The target is an insect (Neoptera) ferroxidase, possibly a single domain of it.

Target sequence: MKYRLELLRDQLFVASLSRKLSICTGPLYVPAEGIEPVVFEKICSETLESLFEYFEELIDQSPQLKGADITFSDGVLTVALGSNYGTYVINRQTPNKQIWLSSPISGPKRYDLELKNGGYWVYKHDGVSLHNLLQNEISKIVDNVDFKSCAHSVV

Starting minibinder: MELKLTPEQQKMFDEADRLLKRGEYLKMLKVAQKLYNSLDKKNQEIFWGIIEAWGKWYNEKRKQ

All structures and binding effects here are model predictions, not experimental findings.

The first step changed L to M at binder position 5, a loop residue with no steady target contact. Following this edit, the binder was predicted to bind far less tightly than the starting design. The variant could not be placed reliably on the target. The leucine may help hold the binder's own fold together, but the contacts did not explain the loss.

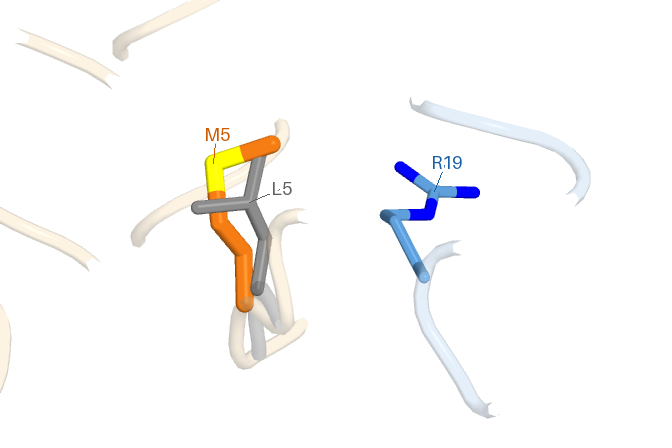
L to M at position 5, overlaid on the earlier pose near target R19, with the old side chain gray, the new one orange and target residues blue. In every panel, a dashed line is a polar contact in that particular model; the text counts only contacts that most of the models share.

Next came K to G at position 21 in helix 1, where the lysine had no lasting contact with the target. The predicted binding outlook was negative. The pose shifted, G21 grazed target R4, and binder D17 gained a salt bridge and a backbone hydrogen bond with that arginine. Glycine's flexibility may have loosened the helix enough to outweigh these gains.

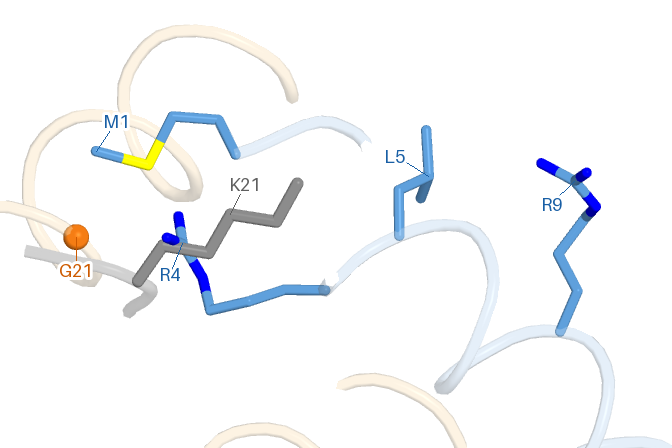
K to G at position 21, with target M1, R4, L5 and R9.

The following step made M to L at position 1, which only brushed target T25. Modelled binding deteriorated against the incumbent, still the starting design. In a shifted pose, L1 lightly touched target R19, K20, L21 and I23, contacts probably too glancing to anchor the end of the chain.

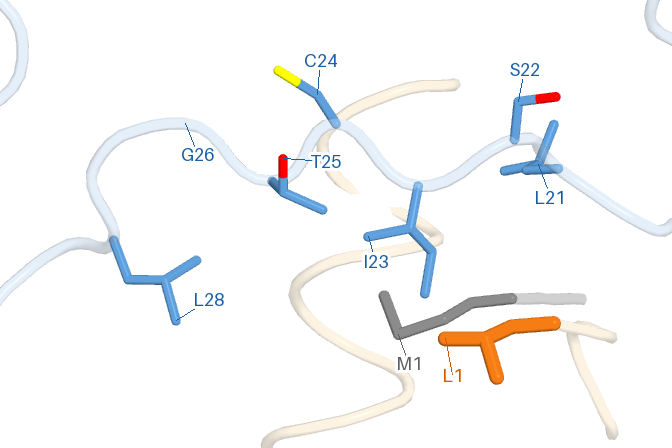
M to L at position 1, with target residues L21 to G26 and L28.

N to D at position 37 altered a helix 2 residue that hydrogen-bonded to target Q93 and lay against P95. This variant's predicted binding was much weaker than the incumbent's, and no dependable pose emerged. Aspartate keeps the shape of asparagine but adds a charge and cannot donate a side-chain hydrogen bond, so the site probably needs the neutral amide.

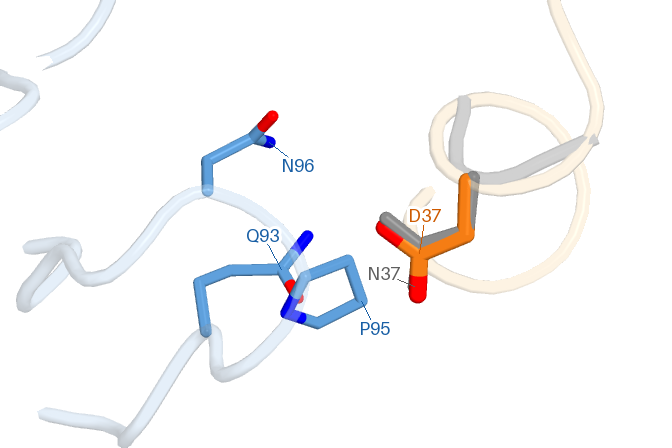
N to D at position 37, overlaid on the earlier pose with target Q93, P95 and N96.

F to N at position 13 replaced an aromatic residue in helix 1 that had no consistent target contact in the incumbent. Here the edit lowered predicted binding sharply, leaving the binder's placement uncertain. A small polar side chain may have removed hydrophobic packing that supported the helices.

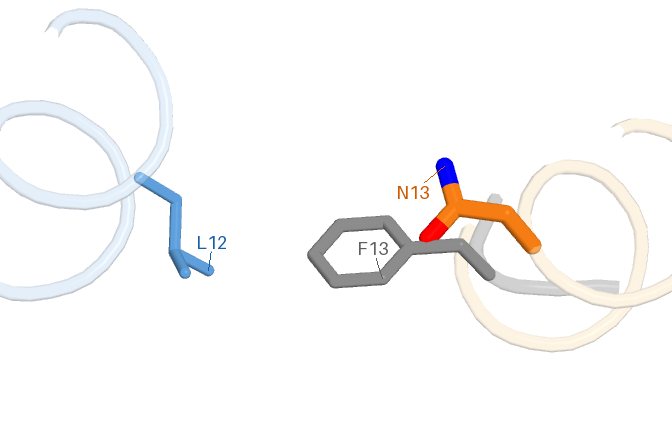
F to N at position 13, overlaid on the earlier pose with target L12.

In helix 3, E to Y at position 45 replaced a glutamate that rested on target Y29 and formed a salt bridge with R110. Once it was introduced, the modelled interaction weakened greatly, with no trustworthy pose. Tyrosine cannot supply the negative charge that paired with the arginine, and its ring may also have crowded the site.

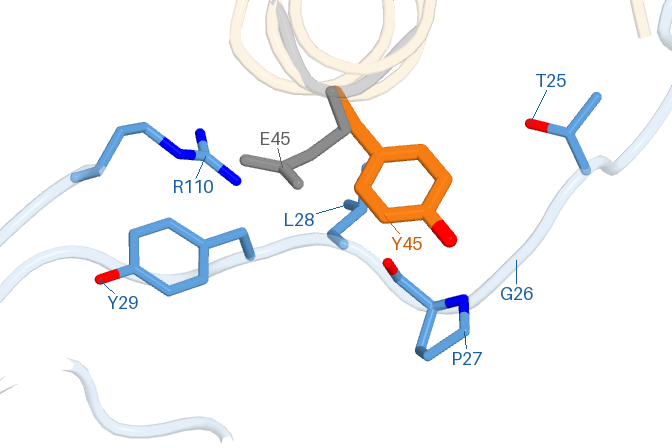
E to Y at position 45, overlaid on the earlier pose with target T25 to Y29 and R110.

E to D at position 60 shortened a helix 3 side chain that made no steady contact with the target. With this edit the binder was expected to bind more tightly, and the variant became the incumbent. D60 made no steady contact either, but the pose moved and binder A53 came to rest against target F13. Any benefit was presumably indirect.

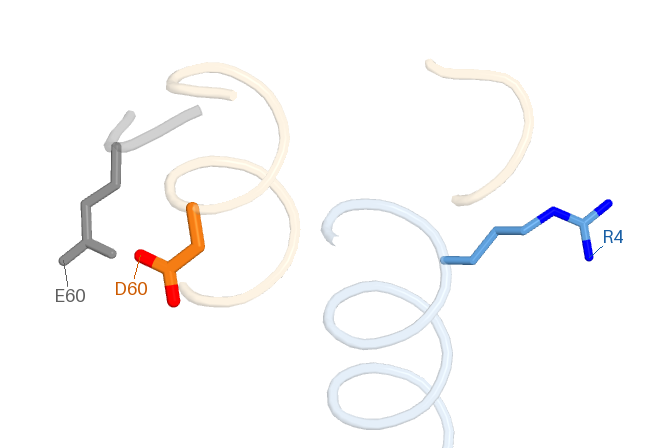
E to D at position 60, with target R4.

On that background came L to V at position 20, a helix 1 residue without regular target contact. The predicted outlook for binding was positive, and the new incumbent carried both V20 and D60. The valine also stayed out of steady contact. As the pose shifted, binder Y25 regained its packing against target S102, while A53 left target F13 and L17. The smaller, branched side chain may have adjusted how the binder's helices sit together.

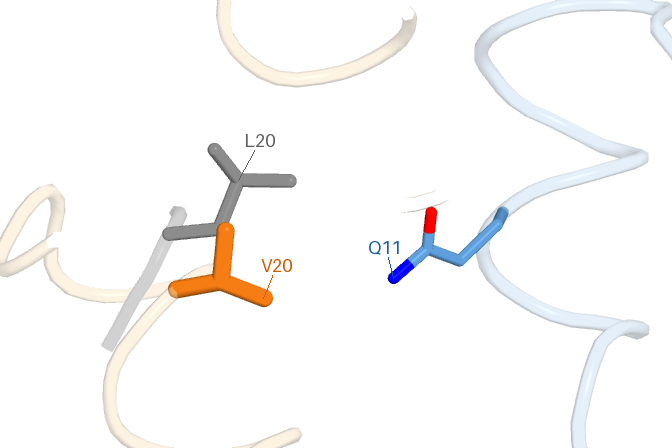
L to V at position 20, with target Q11.

D to E at position 60 then restored the original residue, replacing an aspartate that had no stable target contact. Computed binding improved over the incumbent, and this design, with V20 as its only edit, took over. The pose shifted again, though E60 still found no steady partner. Swaps in both directions had now been favored, so the preference may depend on residue 20 or reflect variability in the predictions.

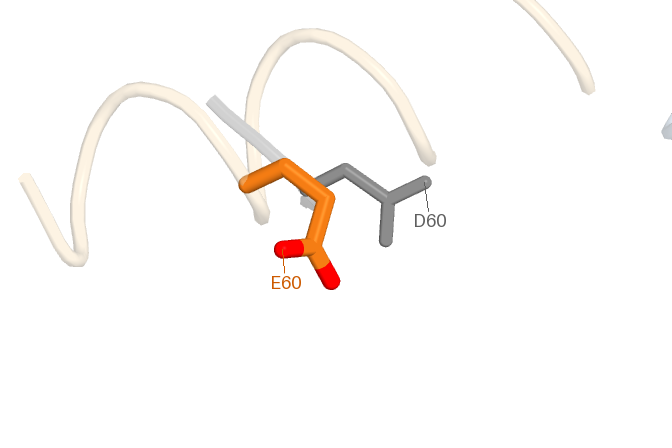
D to E at position 60, with no target residue close enough to be drawn.

E to R at position 2 reversed the charge of a loop residue with no persistent target contact. Predicted binding for this variant was far weaker than the incumbent's. The pose changed, but R2 formed no lasting contact. Longer-range electrostatics could be involved, although the contacts offered no explanation.

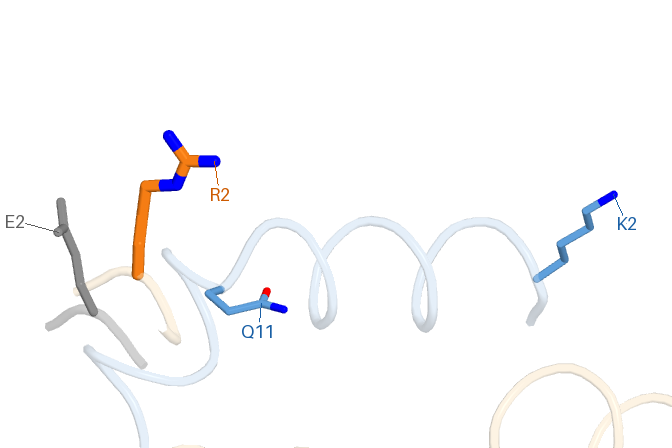
E to R at position 2, with target K2 and Q11.

The next edit was Q to M at position 33 in helix 2. The glutamine hydrogen-bonded to target N91, Q93 and the backbone of R92, and packed against Q93 and W100. Here the edit lowered modelled binding by a wide margin. M33 lay against N91 and W100 without those hydrogen bonds. In the altered pose, binder A53 met target L17 and binder W57 met target F13, but this extra packing apparently could not replace an amide matched to a polar strand.

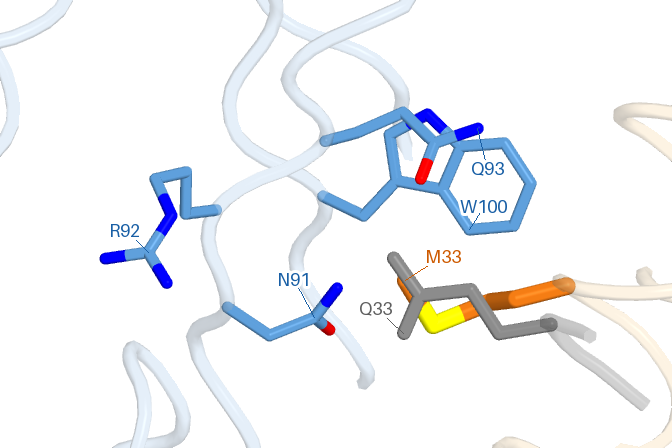
Q to M at position 33, with target N91, R92, Q93 and W100.

L to F at position 26 enlarged a helix 2 residue that sat against target V89. With it introduced, the predicted interaction weakened considerably. F26 reached both V89 and T87 of the target, and binder I51 gained contact with target P108, but binder Q33 lost its hydrogen bond to the target R92 backbone. The larger ring probably nudged the helix out of its preferred position.

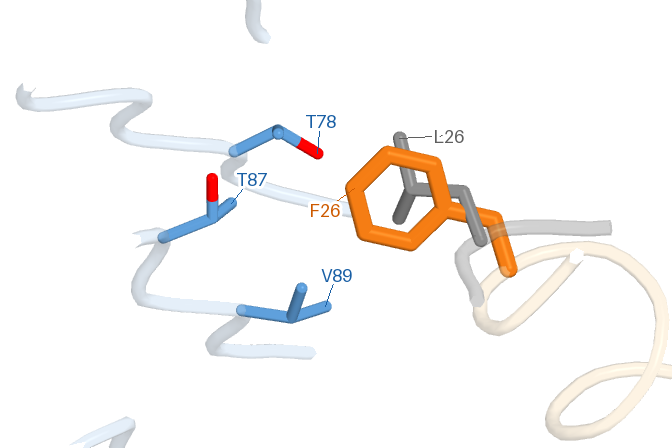
L to F at position 26, with target T78, T87 and V89.

Y to K at position 36 replaced a helix 2 tyrosine that leaned on target W100 and hydrogen-bonded to R110. Following this edit, the binder was expected to bind much less tightly, and its position on the target was unresolved. Lysine likely gave up the aromatic packing while bringing a positive charge close to the arginine.

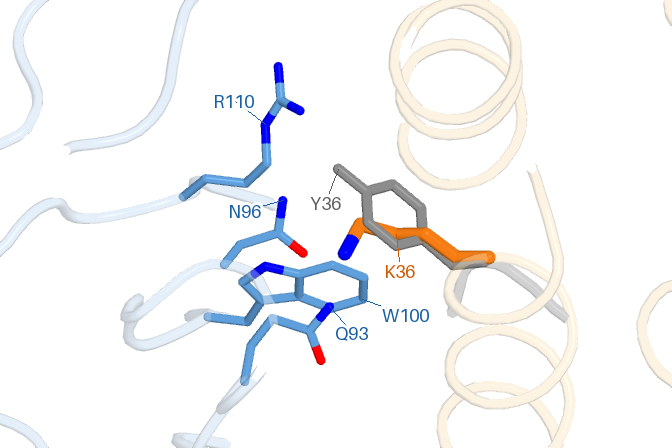
Y to K at position 36, overlaid on the earlier pose with target Q93, N96, W100 and R110.

G to E at position 49 added an acidic side chain to helix 3, where the glycine had no steady target contact. The predicted outlook was strongly negative, and no credible pose was found. Glycine may have left room for a close approach that glutamate obstructed.

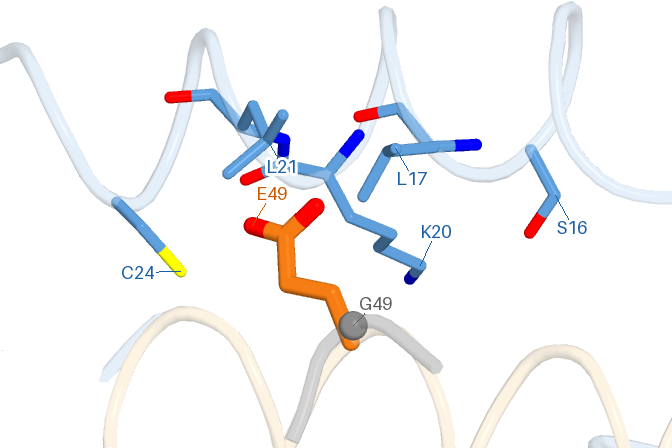
G to E at position 49, overlaid on the earlier pose with target S16, L17, K20, L21 and C24.

G to R at position 49 put a basic side chain in place of the same non-contacting glycine. Computed binding deteriorated steeply against the incumbent, again without a reliable pose. Since both charges fared badly, the likelier problem was bulk, or the burial of any charge at this spot.

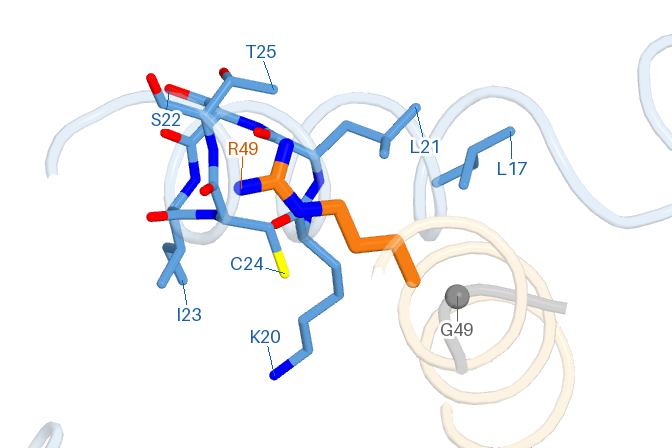
G to R at position 49, overlaid on the earlier pose with target L17 and K20 to T25.

N to Q at position 59 lengthened a helix 3 residue that hydrogen-bonded to the backbone of target S103 and P104 and packed against P104. The variant's predicted binding was far weaker than the incumbent's. Q59 kept the packing but not the hydrogen bonds. As the pose shifted, binder E52 gained contact with target P108, but binder Q33 lost its bonds to target N91 and the R92 backbone, and binder R62 lost its packing on target G86. The extra methylene probably carried the amide past its partners and disturbed the wider fit.

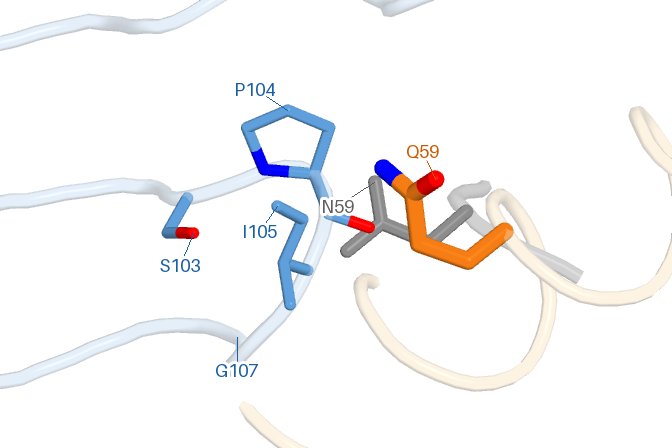
N to Q at position 59, with target S103, P104, I105 and G107.

The best design overall differed from the start only by L to V at position 20. It had a confidently modelled interface and was predicted to bind far better than the starting design.

Final minibinder: MELKLTPEQQKMFDEADRLVKRGEYLKMLKVAQKLYNSLDKKNQEIFWGIIEAWGKWYNEKRKQ

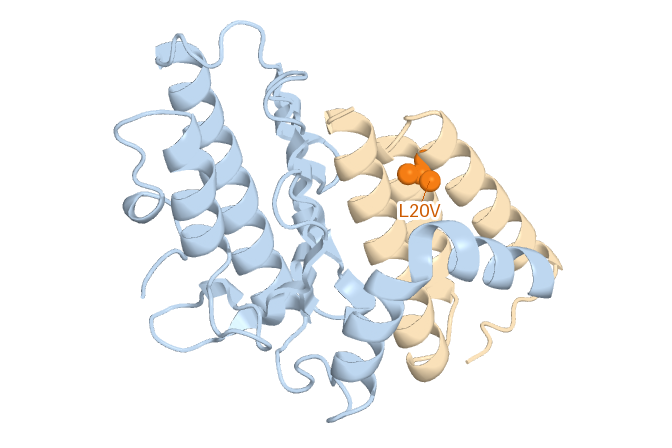
The whole final complex, with the target pale blue, the binder pale orange and the side chain that differs from the start as orange spheres.

Against this target, the predictions favored hydrophobic packing around target W100 and V89, bordered by closely matched polar groups. Binder L29, Y36, W48 and I51 covered W100, with W48 also lying along target P108 to R110, though of these only Y36 was varied. Target V89 suited leucine over phenylalanine at binder position 26, and target R110 suited an acid at 45 and tyrosine at 36. Neutral amides were favored at binder positions 33 and 37, facing target N91 to Q93, and the short amide of asparagine at 59, facing the S103 and P104 backbone. Binder Y25 on target S102, R62 on target S83 and G86, and F13 on target L5 completed the interface.

The predictions also favored valine at binder position 20 and retaining M1, E2, L5, F13, K21 and G49, so a residue with little or no target contact was not necessarily free to change. They argued against trading hydrogen bonds for extra packing, placing lysine beside target R110, and putting a large charged side chain at binder position 49.